# Nanobody substitutions at the surface of an HNH endonuclease

The surface covered by the nanobody comprised a helical stretch near the target's C-terminus, together with neighbouring strands and loops. The target was an HNH endonuclease from Caudoviricetes, possibly a single domain of it. Every structure and binding outcome described here was computed, and none was measured.

Target sequence: MIEVWRTIAEFPMYEIEKTSKRIRNTHTKRILKPNKPHMYGLRKDFKYYMRSANILHADTFIRPHDDGSLWRTVPEFENYEMNEDGEVRHKRSLRKLFKMWYGNVDCVNFWRDGKTHTRSVSPLLRKIWSEEAA

Starting nanobody: QVQLVESGGGVVQPGRSLRLSCAASGFFRSIDWMGWYRQAPGKQRELVARIFHDGNDTNYADSVKGRFTISRDNSKNTMYLQMNSLKPEDTAVYYCAALISDYGGKTKRYWGQGTQVTVSS

Predicted structure:
């Protein structure tokens, strides 16, 4: 089986393997051990960051570029962003959240501080995308 | 099926005005926002103006602020773009767009067919 290694753009000292999602040092080729399943401590600019191999893999091999839409941070939920069409996604994984139909409105669930927070889409869309939001 | 129909385009001299209209028809629950985009030859489509359901929240491109006014009549599911002090750089195909929710809980952006606005002497 032929291994395919590619440099991780956010952490250029490291590269990730296409199939196994193993992470290694780009220079020494030393394979890193995860801190826990799929989670790695990576260094950049003398700082330490925890990153998911699944997210780094998606950024490197699957979706290296956005769909061309503009996205803005969701207030209160800094790990999430919303586009002009009211789609919501995680900033790191780029995975869109499911919309749920509650009480005759579209809703999404945000994860923060160990619990789920439900919000209606239309008020968020206005808050984020009207000129008053600027 | 949902349909957006633009009208009001044409050829005018610089400094003149045009008023565009866009009417939404068909079977749907609600319209969140309506807006105008434009695309000049060889350029990407850009947002010109947008108006949200309450009619008070808007967006305008910097290049049209003070010259264009967007408005909305929710009783007719129609929006209008009053374009004053037109300049040659306003020449483009203008597209109506709307973010529309159906009764099945899906929300997506719909587009009109476009109307040509040409500003030349």
């Amino acid at each position: 089986m032929i291994e395919v290694w590619r440099t991780i753009a956010e952490f250029p000292m490291y590269e990730i393997e296409k199939t196994s999602k193993r992470i290694r040092n780009t220079h020494t080729k030393r394979i890193l051990k995860p801190n826990k399943p799929h989670m790695y401590g990576l260094r950049k600019d003398f700082k330490y960051y925890m990153r998911s191999a699944n997210i780094l893999h998606a950024d490197t091999f699957i979706r290296p570029h956005d769909d061309g839409s503009l996205w803005r941070t969701v207030p209160e939920f800094e790990n999430y962003e919303m586009n002009e069409d009211g789609e919501v996604r995680h900033k790191r994984s780029l995975r869109k959240l499911f919309k749920m139909w509650y009480g005759n409105v579209d809703c999404v669930n945000f994860w923060r501080d160990g619990k789920t927070h439900t919000r209606s889409v239309s008020p968020l869309l206005r808050k984020i995308w009207s000129e008053e939001a600027a | 099926q949902v349909q957006l129909v633009e009208s009001g385009g044409g050829v005018v001299q610089p400094g003149r005005s045009l008023r565009l209209s866009c009417a939404a028809s068909g079977f749907f629950r609600s319209i969140d926002w309506m807006g105008w985009y434009r695309q000049a030859p060889g350029k990407q489509r850009e947002l010109v103006a947008r108006i949200f359901h309450d009619g008070n929240d808007t967006n305008y491109a910097d290049s049209v602020k003070g010259r264009f006014t967007i408005s909305r009549d929710n009783s007719k599911n129609t929006m209008y773009l009053q374009m004053n002090s037109l300049k040659p750089e306003d020449t483009a195909v203008y597209y109506c767009a709307a973010l529309i929710s159906d009764y099945g809980g899906k929300t997506k952006r719909y587009w009109g067919q476009g109307t040509q606005v040409t500003v030349s002497s």

Residues are numbered sequentially along each chain, without an antibody numbering scheme. Each step was made on the best design so far, the incumbent, and compared with it.

## The binder's CDR2 and CDR3 loops

In step 1, Leu99Tyr in CDR3 weakened predicted binding and was dropped. Neither the start nor the variant could be placed reliably on the target, so contacts offered no explanation.

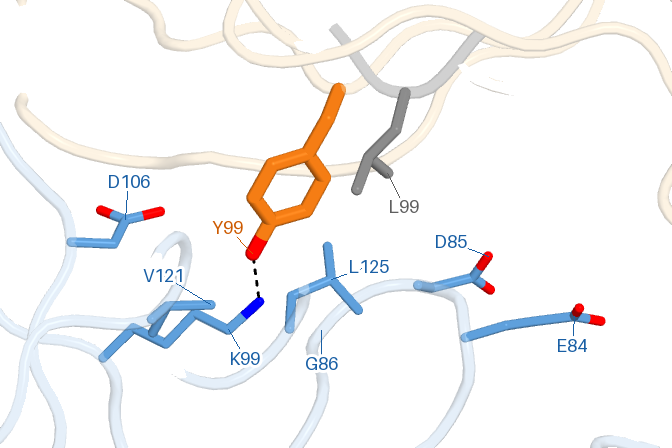
Leu99Tyr near target Glu84, Asp85 and Leu125, with the old side chain in gray, the new one in orange and target residues in blue. Only one of the repeated predictions is pictured each time, with dashes for its possible hydrogen bonds; the description keeps to bonds found in a majority of the models.

Step 2 paired Arg50Thr in CDR2 with Ser101Gly in CDR3, and predicted binding was again weaker. The binder's placement remained too uncertain to interpret, and the start stayed the incumbent.

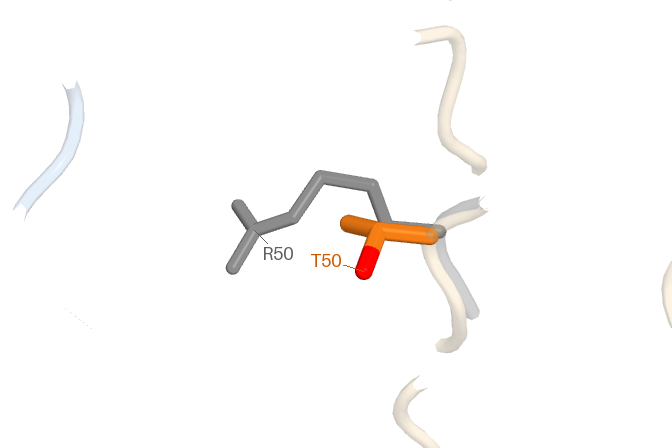
Arg50Thr, with the old binder laid onto the new pose and no target residue close enough to draw.

His53Asp in CDR2, step 3, strengthened predicted binding and was carried forward. The binder now had a defined position, in which its Asp53 formed a salt bridge with target Arg126. A carboxylate probably suited this positively charged spot better than a mostly neutral histidine had.

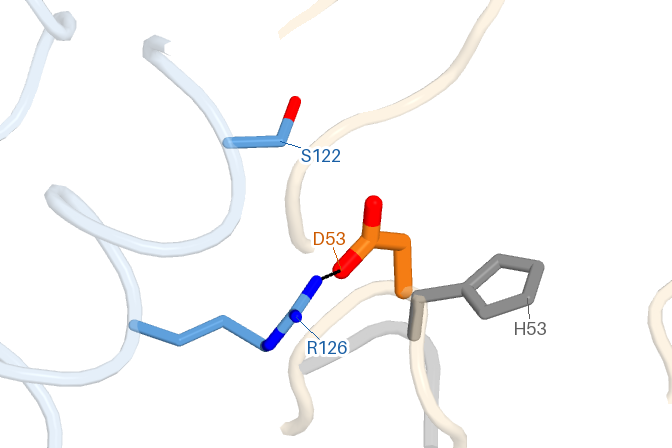
His53Asp beside target Ser122 and Arg126.

## The acidic patches and target Trp101

Step 4 combined Arg29Lys in CDR1 with Arg109Phe in CDR3, making predicted binding far weaker. In the incumbent, Arg29 lay against target Trp101 and paired with target Asp106, while Arg109 formed salt bridges with target Glu84 and Asp85. The variant had no dependable docking position. Phenylalanine could not balance that acidic loop, a plausible cause, although the substitutions were not separated.

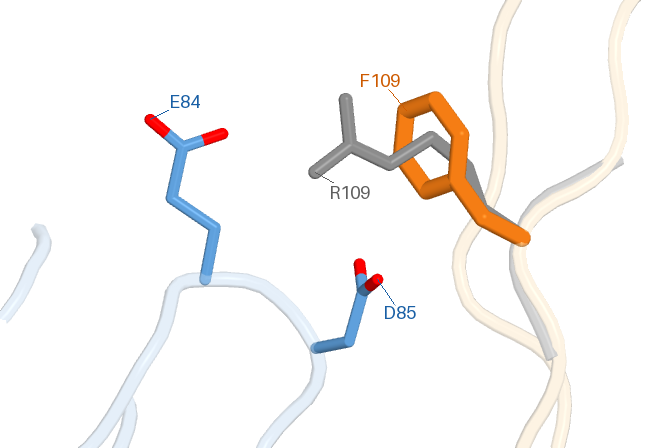
Arg109Phe near target Glu84 and Asp85, with the variant laid onto the earlier design's pose.

With Arg29Ser alone in step 5, predicted binding was weaker. Serine only grazed target Trp101, and the salt bridge to target Asp106 disappeared. Arginine seemed useful because it could both cover an aromatic ring and reach a nearby acid.

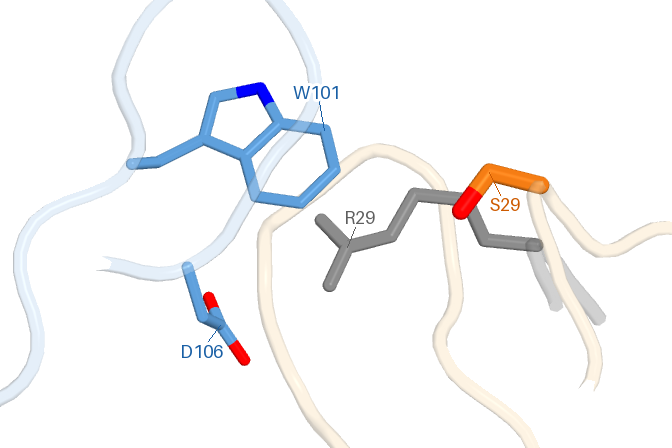
Arg29Ser beside target Trp101 and Asp106.

## The helical face around target Leu125

Phe52Arg and Asp57Gly, both in CDR2, left predicted binding much weaker in step 6. Binder Phe52 had nestled against target Leu125, Arg126, Trp129 and Ser130, and binder Asp57 had paired with Arg126 and touched Ser130. The variant could not be positioned with confidence. Together the substitutions removed an aromatic ring and an acid while adding positive charge, which probably fitted poorly beside the target's arginine.

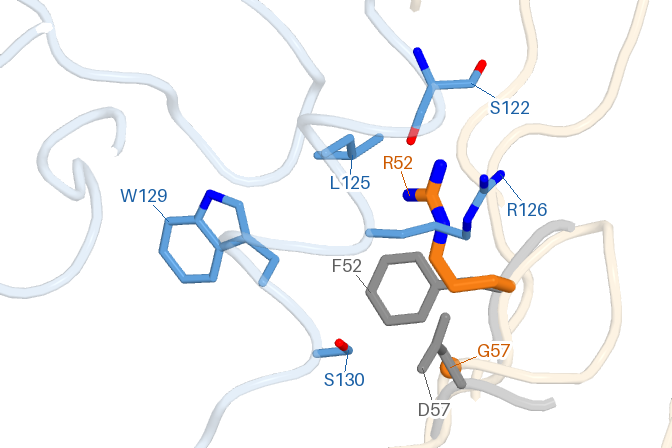
Phe52Arg and Asp57Gly near target Leu125, Arg126, Trp129 and Ser130, with the variant laid onto the earlier design's pose.

Step 7, Asp32Leu in CDR1, made predicted binding far stronger and joined His53Asp in the incumbent. The aspartate had hydrogen-bonded to target Ser122 while resting on target Leu125, whereas leucine packed against both. Binder Asp53 gained a hydrogen bond to Ser122 and binder Ser101 gained one to target Asp106, though binder Arg50 lost its bond to the backbone of target Trp129. The likely benefit was that a hydrophobic surface no longer had to be covered by a charged group, which is costly to remove from water.

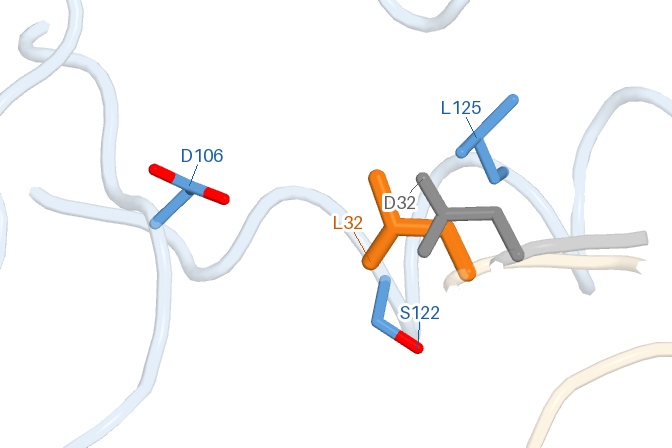
Asp32Leu among target Asp106, Ser122 and Leu125.

## Polar contacts on the strand and helix

In step 8, Ser101Lys gave far weaker predicted binding. A salt bridge replaced the serine's hydrogen bond to target Asp106, and binder Arg29 gained a hydrogen bond to target Asn104. However, binder Leu32 left target Ser122, and binder Arg109 lost its salt bridge to target Glu84. Fitting the longer side chain may have shifted the binder at a cost greater than the new charge pair could repay.

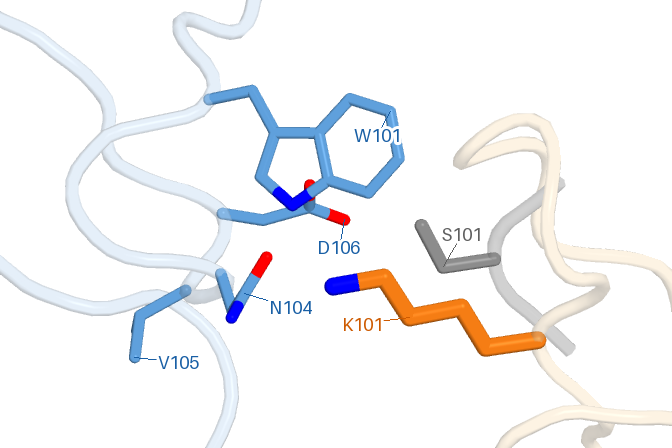
Ser101Lys near target Trp101, Asn104 and Asp106.

Step 9 introduced Asp53Ser and Arg109Lys, and predicted binding weakened sharply. Ser53 kept neither of the aspartate's links to target Ser122 and Arg126, while Lys109 still paired with target Glu84 and Asp85 but no longer packed against the latter. Contacts shifted elsewhere too: binder Trp33 met target Leu125, and binder Thr58 lost its backbone hydrogen bond to target Glu131. Either substitution could have contributed.

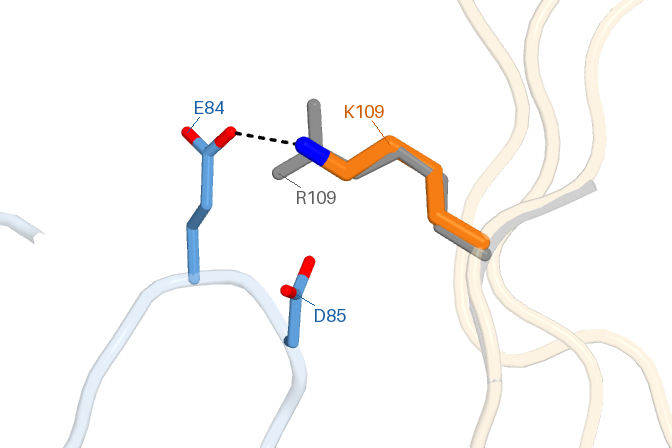
Arg109Lys beside target Glu84 and Asp85.

Asp53Tyr with Asp57Leu, step 10, also produced much weaker predicted binding. Tyr53 found no stable contact, and Leu57 still touched target Arg126 and Ser130 but could not form a salt bridge. Binder Tyr37 and Arg50 gained contacts with target Glu84, while binder Ser101 lost its bond to target Asp106. Stripping negative charge from around Arg126 was a likely cause of the decline.

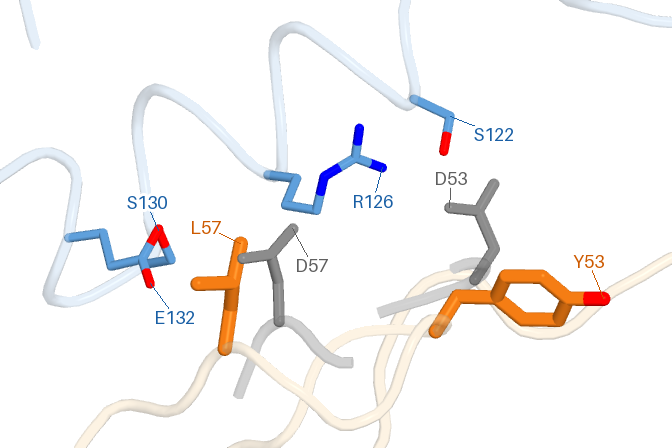
Asp57Leu and Asp53Tyr near target Ser122, Arg126 and Ser130.

After Asn59Gln and Ser101Arg in step 11, predicted binding was weaker. Binder Asn59 had hydrogen-bonded to the backbone of target Trp129 and rested on Ser130, but the longer glutamine only brushed target Arg72, Trp129 and Glu131. Binder Arg101 lay against target Trp101 instead of bonding to Asp106. As with lysine at this position, binder Leu32 parted from target Ser122 and binder Arg109 from target Glu84, suggesting that long side chains here disturbed the fit.

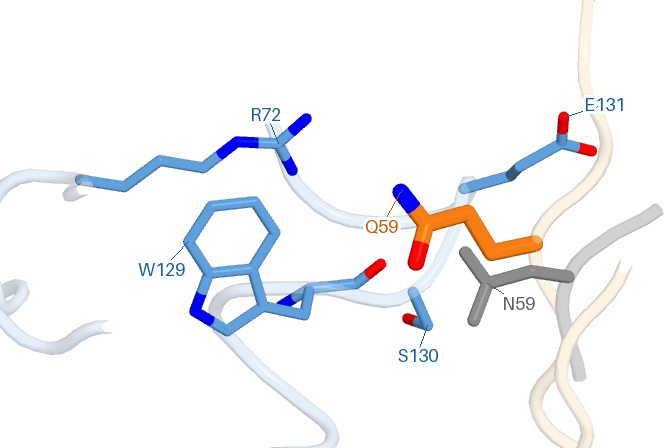
Asn59Gln near target Arg72, Trp129, Ser130 and Glu131.

## Packing against target Asp85 and Trp129

Step 12, Thr58Val with Leu99Tyr, weakened predicted binding greatly. In the incumbent, Thr58 shared a backbone hydrogen bond with target Glu131, and Leu99 sat against target Asp85. No reliable arrangement emerged for the variant. Valine could in principle make the same backbone bond, so the contacts did not establish a cause.

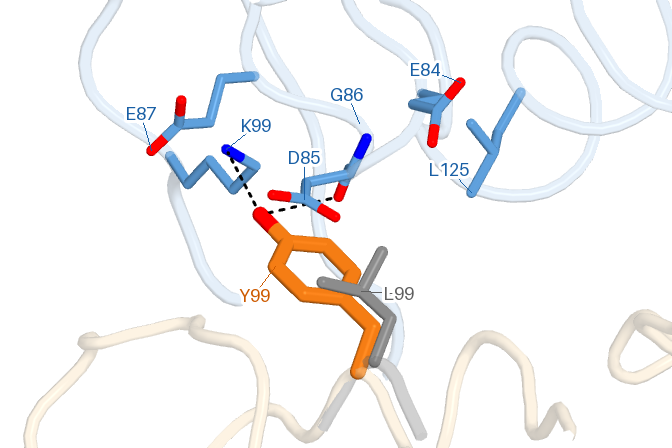
Leu99Tyr near target Glu84, Asp85, Gly86 and Leu125.

On its own, Phe52Asn in step 13 made predicted binding far weaker. The phenyl ring had spanned target Leu125, Arg126, Trp129 and Ser130, and with a small polar amide in its place the binder's position became uncertain. This agreed with the earlier variant containing Arg52 and pointed to the ring as a hydrophobic anchor.

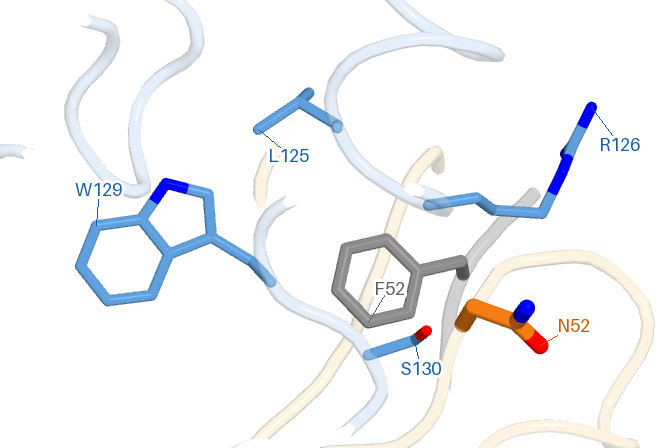
Phe52Asn beside target Leu125, Arg126, Trp129 and Ser130.

Leu99Phe followed in step 14, with much weaker predicted binding. Phenylalanine still touched target Asp85, and binder Thr107 gained a hydrogen bond to target Lys99. Yet binder Leu32 came away from target Ser122 and Leu125, and binder Arg109 lost its pairing with target Glu84. An aromatic ring was probably too bulky here, consistent with both tyrosine variants.

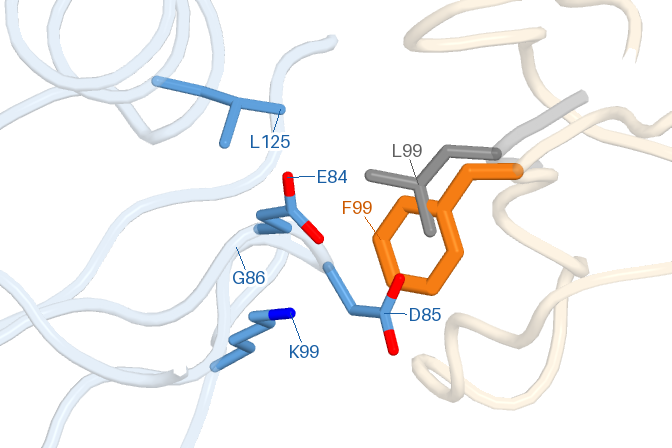
Leu99Phe near target Glu84, Asp85, Lys99 and Leu125.

## The surroundings of target Arg126

Step 15 brought Arg29Pro and Asp54Trp together, and predicted binding became far weaker. Proline lost the arginine's contact with target Trp101. Tryptophan lay against target Ser122 and Arg126 but gave up the aspartate's salt bridge to that arginine. Among other shifts, the backbone bond between binder Thr58 and target Glu131 disappeared. Lost charge, added bulk or a constrained CDR1 could each have been responsible.

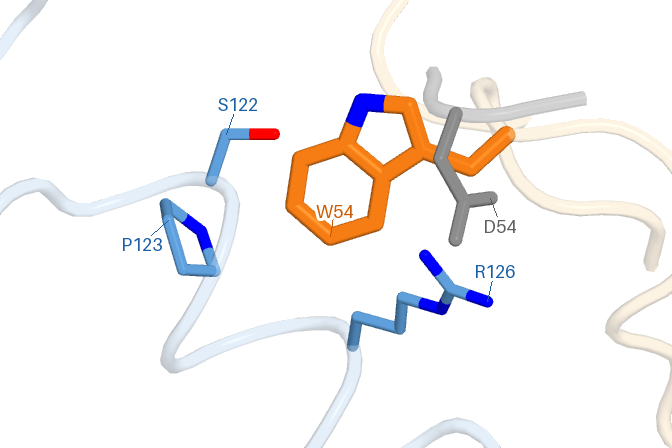
Asp54Trp beside target Ser122, Pro123 and Arg126.

In step 16, Asp53Ala and Asp57Thr weakened predicted binding. Ala53 scarcely reached target Ser122, Thr57 kept only packing against target Arg126, and neither could replace the aspartates' salt bridges. Binder Arg50 and Thr107 gained hydrogen bonds to the target backbone, while binder Thr58 lost its own. The gains apparently did not make up for the losses.

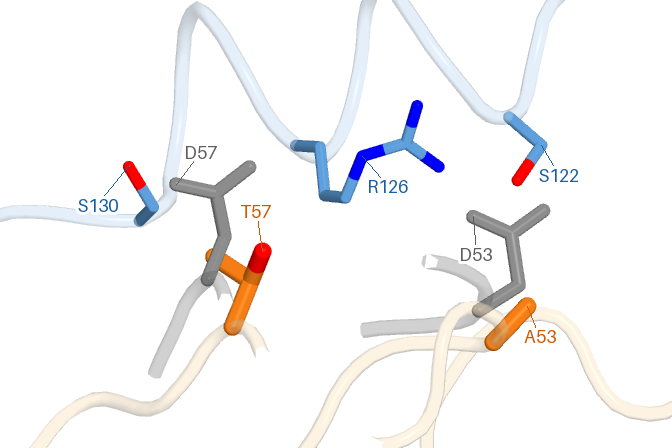
Asp57Thr and Asp53Ala near target Ser122, Arg126 and Ser130.

In step 17, Asp57Ser and Ile100Leu strengthened predicted binding, and both entered the incumbent. Ser57 still touched target Arg126, without the former salt bridge or the contact with target Ser130. Binder position 100 had no lasting target contact before or after. Binder Arg50 and Thr107 gained hydrogen bonds to the backbones of target Trp129 and Asp85, respectively, but these had also appeared in step 16 and could not alone explain the gain. Neither substitution could be credited separately, although the acid at 57 seemed dispensable with binder Asp53 and Asp54 in place.

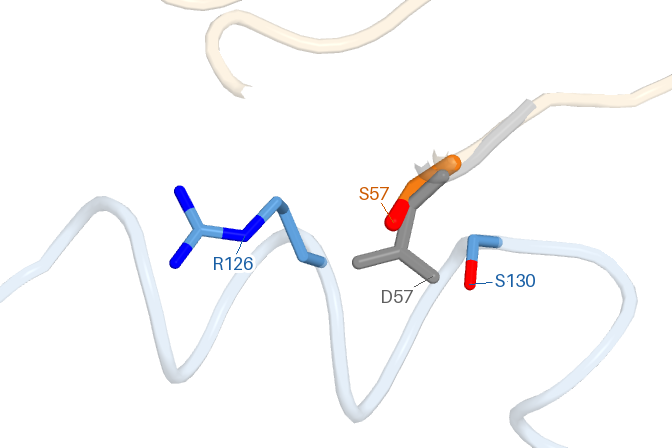
Asp57Ser beside target Arg126 and Ser130.

Asp53Ser, made alone in step 18, gave weaker predicted binding and was not kept. Serine hydrogen-bonded to target Ser122 and Arg126, but the salt bridge was gone, as was the bond from binder Arg50 to target Trp129. This suggested that the charge at 53 mattered beyond hydrogen bonding.

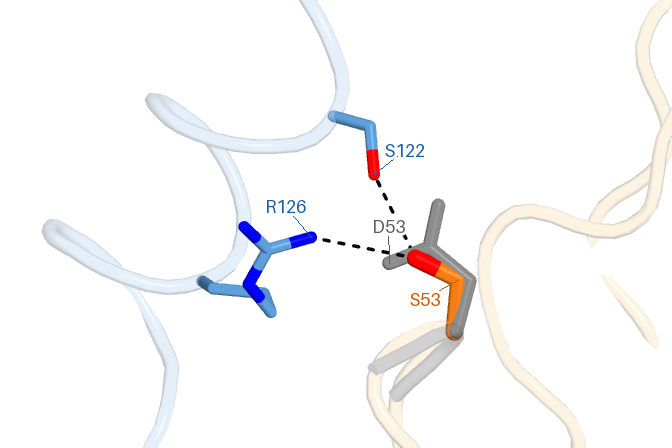
Asp53Ser beside target Ser122 and Arg126.

## The whole interface

The best design came from step 17 and carried Asp32Leu, His53Asp, Asp57Ser and Ile100Leu. Its predicted binding was far stronger than that of the start, and its interface was modelled with confidence.

Final nanobody: QVQLVESGGGVVQPGRSLRLSCAASGFFRSILWMGWYRQAPGKQRELVARIFDDGNSTNYADSVKGRFTISRDNSKNTMYLQMNSLKPEDTAVYYCAALLSDYGGKTKRYWGQGTQVTVSS

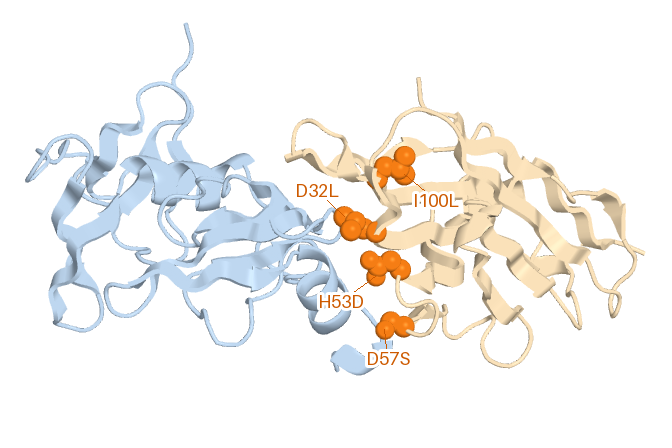
The final complex, with the target in pale blue, the binder in pale orange and side chains that differ from the start as orange spheres.

On the target's helix, the predictions favored hydrophobic packing beside negative charge: binder Leu32 and Phe52 covered target Leu125, and binder Asp53 engaged target Ser122 and Arg126. Binder Asp54 also paired with that arginine, though it was never changed alone, and serine sufficed at 57. Binder Thr58 and Asn59 added hydrogen bonds to the nearby target backbone.

At the acidic patches, the favored design set Arg29 against target Trp101 and Asp106, and Arg109 against target Glu84 and Asp85, with the evidence for Arg109 coming only from paired substitutions. A small polar serine at binder position 101 and an aliphatic leucine at 99 completed the fit. The predictions argued against aspartate at 32, polar replacements at 52, loss of the acid at 53, aromatic rings at 99 and long basic side chains at 101, even when one offered a new salt bridge.